Student: The target is a UspA domain-containing protein: MYSRIGVPVDLAHTDTLEKAIESAAVLARAFAAPIELVAVTSPSPSEVARDPHAFGEKLAAYAAELSRRHGVRFTAHARVCDDPTVALDRTLFEAFHELGVDLLVVASHVPGVREYVFSSNAGWLASHTDLSVLVVR

The starting minibinder is: SNEELGVETESLSVKRVNGRPVLVVRFRMKKTGKRYVLEHLISEEVAKNPSAMRIEFRRLERYVAVFVRSIEGKKLLDLLPLND

Co-folded model of the target and the binder:
């Protein structure tokens, strides 16, 4: 069974994540597994936050709200990337791998992480970690 | 069976994504029409072994059943034997 669920988060567009979050919460309850939220920001100010510390606080607040709403553990993991336009998928992948995620739950519009995971991840197979991706449409 | 749960398996396949074997299950909830894709990375050793492939297919079917029952508010107890 799955032991740890990952969900990539775009804090600028959390309304687009509702189906994926609901599905992850249902599965987290069923498997007694925590949910790891990963979101990536740059060092520069953005529409979400002025700096990475403020971004991390917003992600933690989102995880706390979801934990309360759904009755399962959501944990926030902010990552900083100098140029997300080129390194977003690698940054997300490395975070989920480090956290020991074995199920990714993604919305259908989320770019690239799925393809990056499947195309470059000899490390998942070398660690004998089962990995599944649930695409919520 | 998954048909008894009100889900239609639309396809079940093995494909390669950048040379890596991936099990793919596409399914649809009959009541709502909502569609899902579950993809599972497997090793070459598993992909070459028919008995290992049958185990992986049964495992994916159980995960689909867990997902469907959880969405429909059904008890998880019917799914506990999946960990054998």
């Amino acid at each position: 069974m799955y032991s740890r669920i990952g969900v990539p988060v775009d804090l600028a567009h959390t309304d687009t994540l509702e189906k994926a979050i609901e599905s992850a919460a249902v599965l987290a309850r069923a498997f007694a597994a925590p949910i790891e939220l990963v979101a990536v920001t740059s060092p520069s100010p953005s529409e979400v936050a002025r700096d990475p510390h403020a971004f991390g606080e917003k992600l933690a607040a989102y995880a706390a709200e979801l934990s309360r709403r759904h009755g399962v553990r959501f944990t926030a993991h902010a990552r900083v990337c100098d140029d997300p336009t080129v390194a977003l998928d690698r940054t997300l992948f490395e975070a989920f791998h480090e956290l020991g995620v074995d199920l990714l739950v993604v919305a259908s519009h989320v770019p690239g992480v799925r393809e990056y995971v499947f195309s470059s991840n000899a490390g998942w197979l070398a660690s004998h970690t089962d990995l599944s991706v649930l695409v919520v449409r | 069976s998954n048909e008894e749960l009100g889900v239609e398996t639309e396809s079940l396949s093995v494909k390669r994504v950048n040379g890596r074997p991936v099990l793919v299950v596409r399914f649809r909830m009959k009541k709502t029409g909502k569609r899902y894709v579950l993809e599972h990375l497997i090793s070459e050793e598993v992909a070459k072994n028919p008995s290992a492939m049958r185990i992986e297919f049964r495992r994916l079917e159980r995960y689909v059943a867990v997902f469907v029952r959880s969405i429909e508010g059904k008890k998880l107890l019917d799914l506990l034997p999946l960990n054998d």

All structures and binding effects here are computed predictions, not laboratory measurements.

The first variant is Y63S+S70Q, in the binder's second helix. The starting design has no reliable pose, so the partners of Tyr63 and Ser70 are unknown. If built, would it bind better?

Tutor: Probably not; they are predicted to be even. Ser63 touches and hydrogen-bonds to target Tyr2, and Gln70 rests on target Ala30, without a net benefit. The start remains the parent sequence, the best design so far.

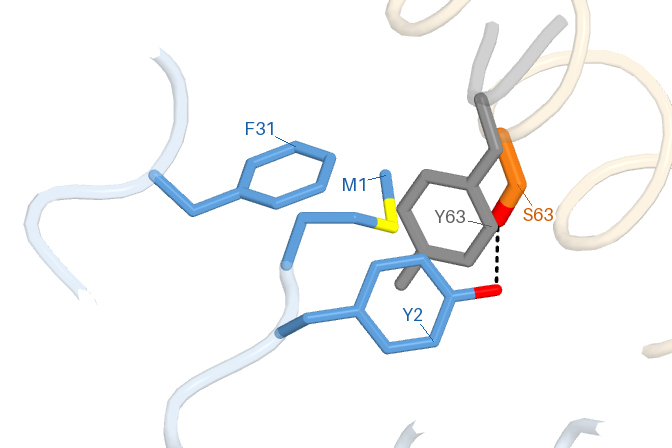
Y63S near target Met1, Tyr2 and Phe31, with the old side chain gray, the new one orange and target residues blue. These views use one predicted model apiece and draw its polar contacts as dashes; the discussion ignores those that don't recur across predictions.

Student: What is your verdict on F67L, in the same helix, where Phe67 has no defined partners: help, hindrance or neither?

Tutor: Neither, by the prediction. With leucine replacing the aromatic ring, the binder still has no settled position.

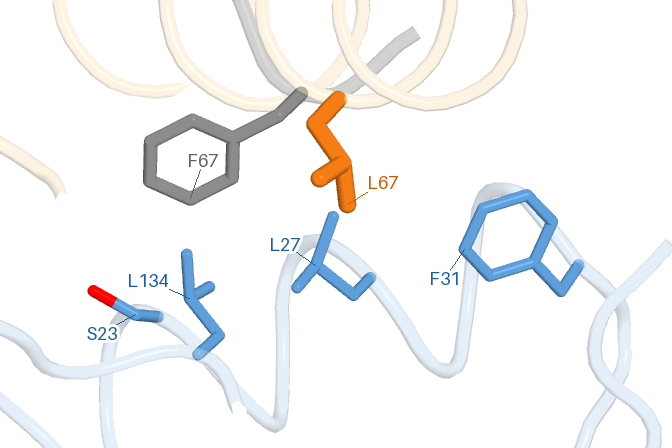
F67L beside target Ser23, Leu27, Phe31 and Leu134.

Student: Does binding get worse or better with R59N? Arg59 is also on that helix, its contacts equally uncertain.

Tutor: Most likely neither. Trading a long, positive side chain for a short amide leaves the computed pose unresolved.

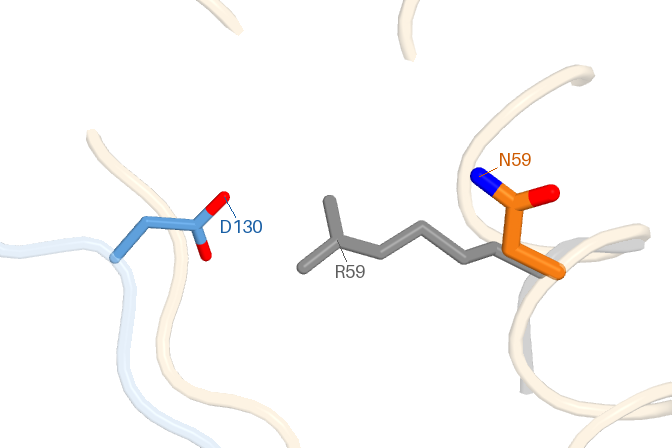
R59N with target Asp130.

Student: Val37, on the binder's third strand, has no clear partners either. Would V37K beat the parent sequence?

Tutor: Probably not; a tie is expected. Lysine adds length and charge, but no dependable pose emerges.

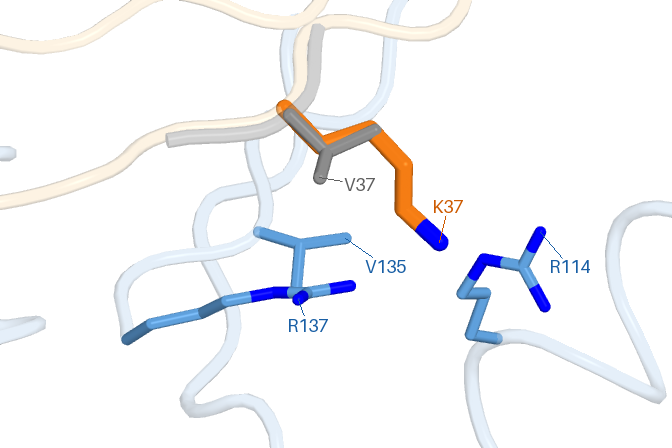
V37K near target Arg114, Val135 and Arg137.

Student: Is L41V a help or a hindrance? Leu41 lies farther along that strand, again without assignable contacts.

Tutor: A predicted hindrance. Valine is shorter and branches closer to the backbone, but neither design is placed reliably enough for contacts to explain the loss.

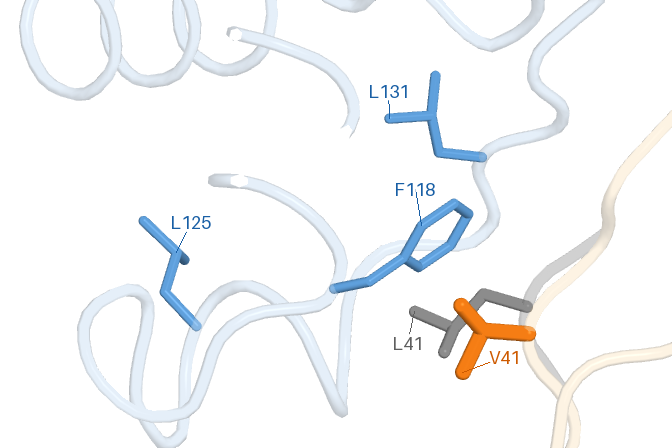
L41V with target Phe118, Leu125 and Leu131.

Student: L38V makes the same swap at nearby Leu38, whose partners are also unknown. Worse or better?

Tutor: Worse, according to the prediction. Leucine's reach may matter, but the pose stays uncertain, so that is only a guess.

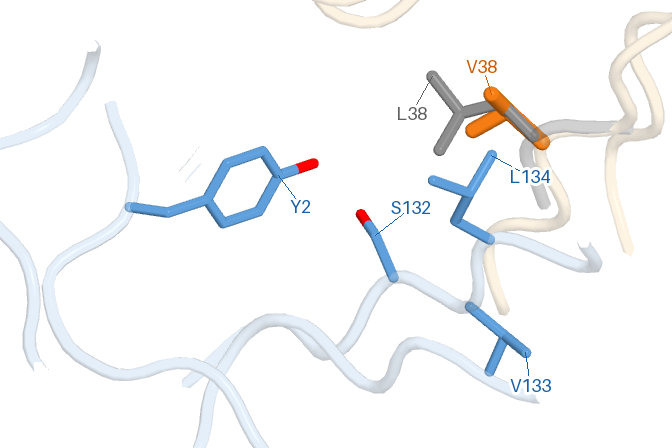
L38V near target Tyr2, Ser132, Val133 and Leu134.

Student: Y63L+L79P changes the binder's helical Tyr63 and loop residue Leu79, neither with established contacts. Would it outdo the parent sequence?

Tutor: Most likely, yes. Predicted binding improves, and this becomes the parent sequence. A defined pose appears, with Leu63 against target Tyr2 and Phe31, while Pro79 makes no lasting contact. Leucine plausibly fits that aromatic patch better than bulky tyrosine or the small, polar serine tried earlier. Proline could also stiffen the loop, so neither swap gets sole credit.

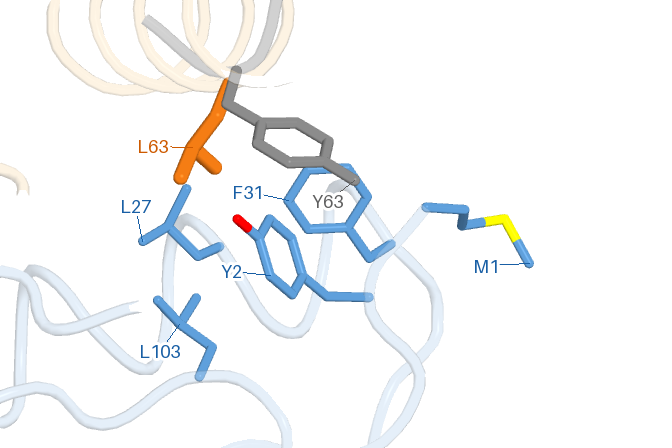
Y63L among target Met1, Tyr2, Leu27, Phe31 and Leu103.

Student: In this pose, the binder's third-strand Tyr36 lies against target Leu134 and Val136, while its loop residue Asp78 has no regular partner. Your verdict on Y36V+D78W?

Tutor: A hindrance, as modelled, and the defined pose disappears. Valine may be too small to cover that hydrophobic pair, though the bulky tryptophan could share the blame.

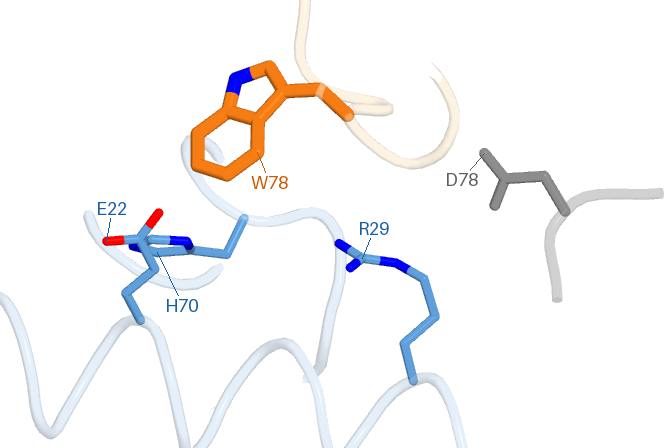
D78W, with the variant laid onto the earlier design's pose, near target Glu22, Arg29 and His70.

Student: Arg35, on the same strand, only grazes target Val135 and Arg137. Is binding worse or better with R35E?

Tutor: Most likely neither, in the prediction. Glu35 forms a backbone-to-backbone hydrogen bond with target Arg137. A negative charge near arginine looks attractive, but this bond does not use the side chain, which may be why the reversal matters little.

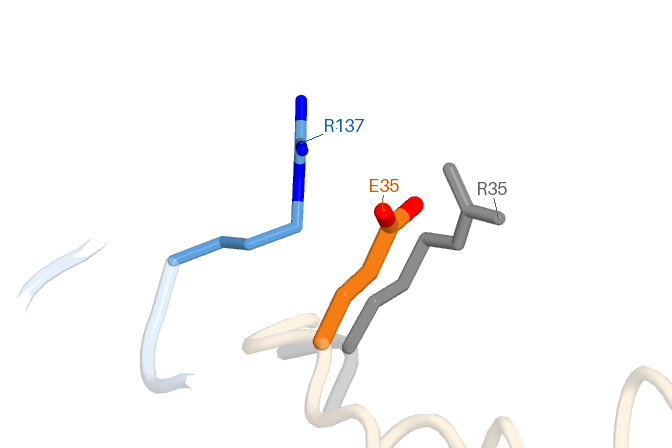
R35E beside target Arg137.

Student: Val66, on the binder's second helix, touches target Phe31. Would V66T beat the parent sequence?

Tutor: Probably not; they are computed to be level. Thr66 touches the same ring. Threonine has nearly valine's shape, and its hydroxyl seems tolerated here.

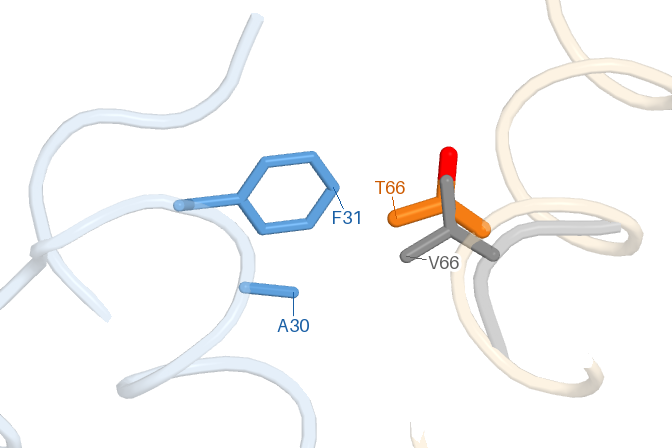
V66T near target Ala30 and Phe31.

Student: Val22, on the binder's second strand, rests against target Phe118. Does V22I help or hinder?

Tutor: Neither, really, as predicted. Ile22 keeps that contact, and its extra carbon finds no new partner.

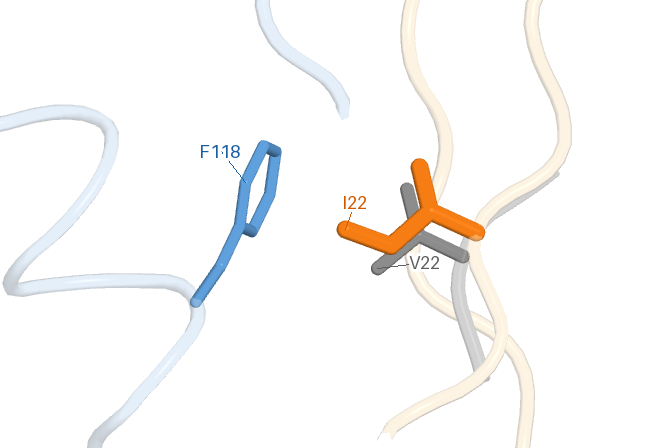
V22I with target Phe118.

Student: Back to binder Tyr36, over target Leu134 and Val136. Worse or better with Y36L alone?

Tutor: Worse, most likely, and the modelled pose becomes unreliable again. This time the loss belongs to position 36. Leucine is hydrophobic too, so the surface apparently needs something more specific to tyrosine, perhaps its broad, flat ring. That also fits the earlier variant with valine here.

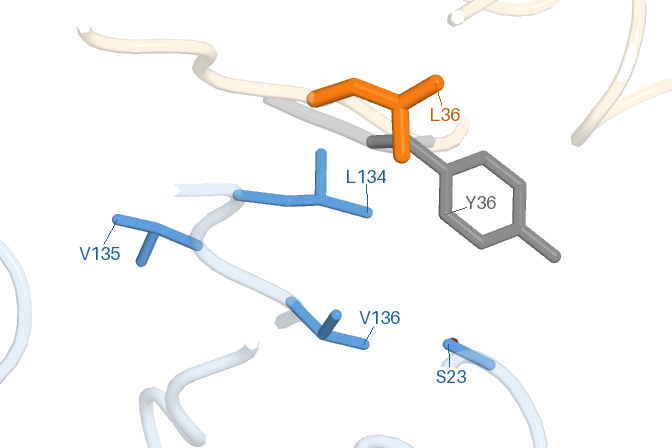
Y36L near target Ser23, Leu134, Val135 and Val136.

Student: Leu77 sits in a binder loop with no persistent target contact. Would L77R come out ahead?

Tutor: Probably not; the prediction has them even. Arg77 does not engage the target either, which likely explains why such different side chains are interchangeable.

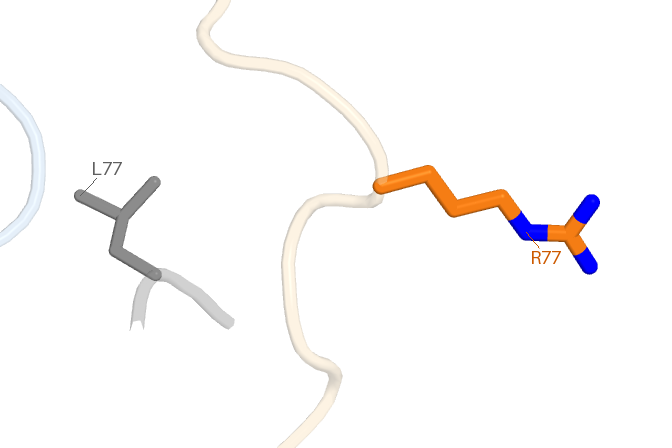
L77R, with the old binder laid onto the new pose and no target residue close enough to draw.

Student: Glu39, on the binder's third strand, touches target Arg114 and Phe118, forms a salt bridge with that arginine, and pairs its backbone with target Val133. What is your verdict on E39Y?

Tutor: A predicted help, and it joins the parent sequence. Tyr39 gives up the salt bridge, keeps the backbone hydrogen bond, and lies against target Phe118, Val133 and Val135. Binder Leu63 also reaches target Leu103. Covering this hydrophobic patch with a ring is probably worth more than a charge pair that competes with water.

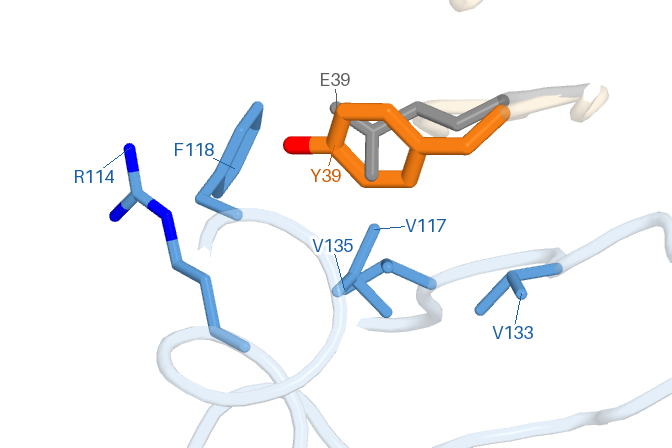
E39Y among target Arg114, Val117, Phe118, Val133 and Val135.

Student: Binder Val37 shares a backbone hydrogen bond with target Val135, while Phe67, on the binder's helix, meets target Ser23, Leu27 and Leu134. Worse or better with V37I+F67Q?

Tutor: Worse is the expectation. Ile37 keeps the backbone bond, but Gln67 has no stable contact, and the binder shifts. Its His40 gains packing and a hydrogen bond with target Tyr2, and its Leu41 meets target Asp130, yet both lose hydrogen bonds to target Leu131. Binder Val17 also leaves target Phe118. A polar amide on a largely hydrophobic patch is the likelier culprit, though the swaps are not separated.

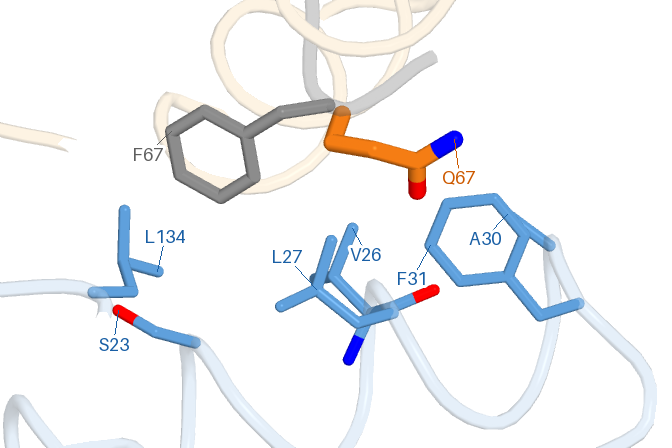
F67Q near target Ser23, Val26, Leu27, Ala30, Phe31 and Leu134.

Student: Lys34, on the binder's third strand, has no consistent target partner. If K34M were built, would it beat the parent sequence?

Tutor: Most likely, yes, by a large predicted margin, so it is kept. Met34 nestles against target Lys19 and Arg137. Those positive residues may repel lysine, whereas neutral methionine can lie along their hydrocarbon stems. The pose shifts too: binder Arg20 forms a salt bridge with target Asp130, binder Arg35 pairs its backbone with target Arg137, and binder His40 touches target Met1. In exchange, His40 loses hydrogen bonds to target Leu131 and Ser132, and binder Leu41 loses its backbone bond to Leu131. Some of the gain may come from this rearrangement.

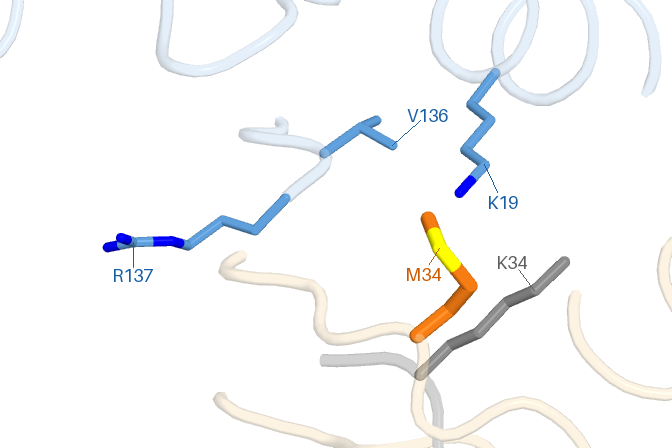
K34M beside target Lys19, Val136 and Arg137.

Student: Which design is best overall?

Tutor: The one carrying K34M+E39Y+Y63L+L79P. It has a confidently modelled interface and is predicted to bind far better than the start: SNEELGVETESLSVKRVNGRPVLVVRFRMKKTGMRYVLYHLISEEVAKNPSAMRIEFRRLERLVAVFVRSIEGKKLLDPLPLND

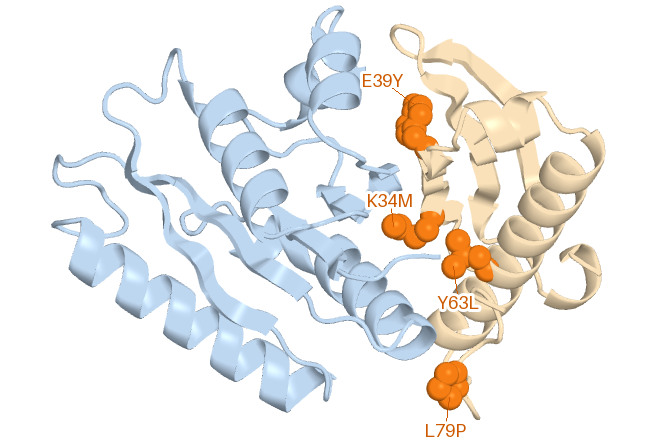
The whole final complex, with the target pale blue, the binder pale orange and side chains that differ from the start as orange spheres.

Student: So what does this target want from a binder?

Tutor: The predictions favor a strand that pairs with the target's last strand, through backbone hydrogen bonds from binder positions 35, 37 and 39 to target Arg137, Val135 and Val133. Along it, they favor neutral, flexible methionine at 34 against target Lys19 and Arg137, tyrosine at 36 over target Leu134 and Val136, and another tyrosine at 39 on the patch around target Phe118. Leucine is preferred to valine at 38 and 41, which in the final pose meet target Leu134 and Leu131, respectively.

The binder's second helix supplies another hydrophobic surface, with Leu63 on target Phe31 and Phe67 on target Ser23, Val26 and Leu27, although the support for both comes from paired swaps. Polar contacts, such as binder Arg20 with target Asp130, complete the interface.

Swaps at binder positions 22, 35, 66 and 77 make little computed difference. The predictions argue against shrinking the binder's Tyr36, Leu38 or Leu41, against lysine at 34 or glutamate at 39, and, less certainly, against a polar side chain at 67.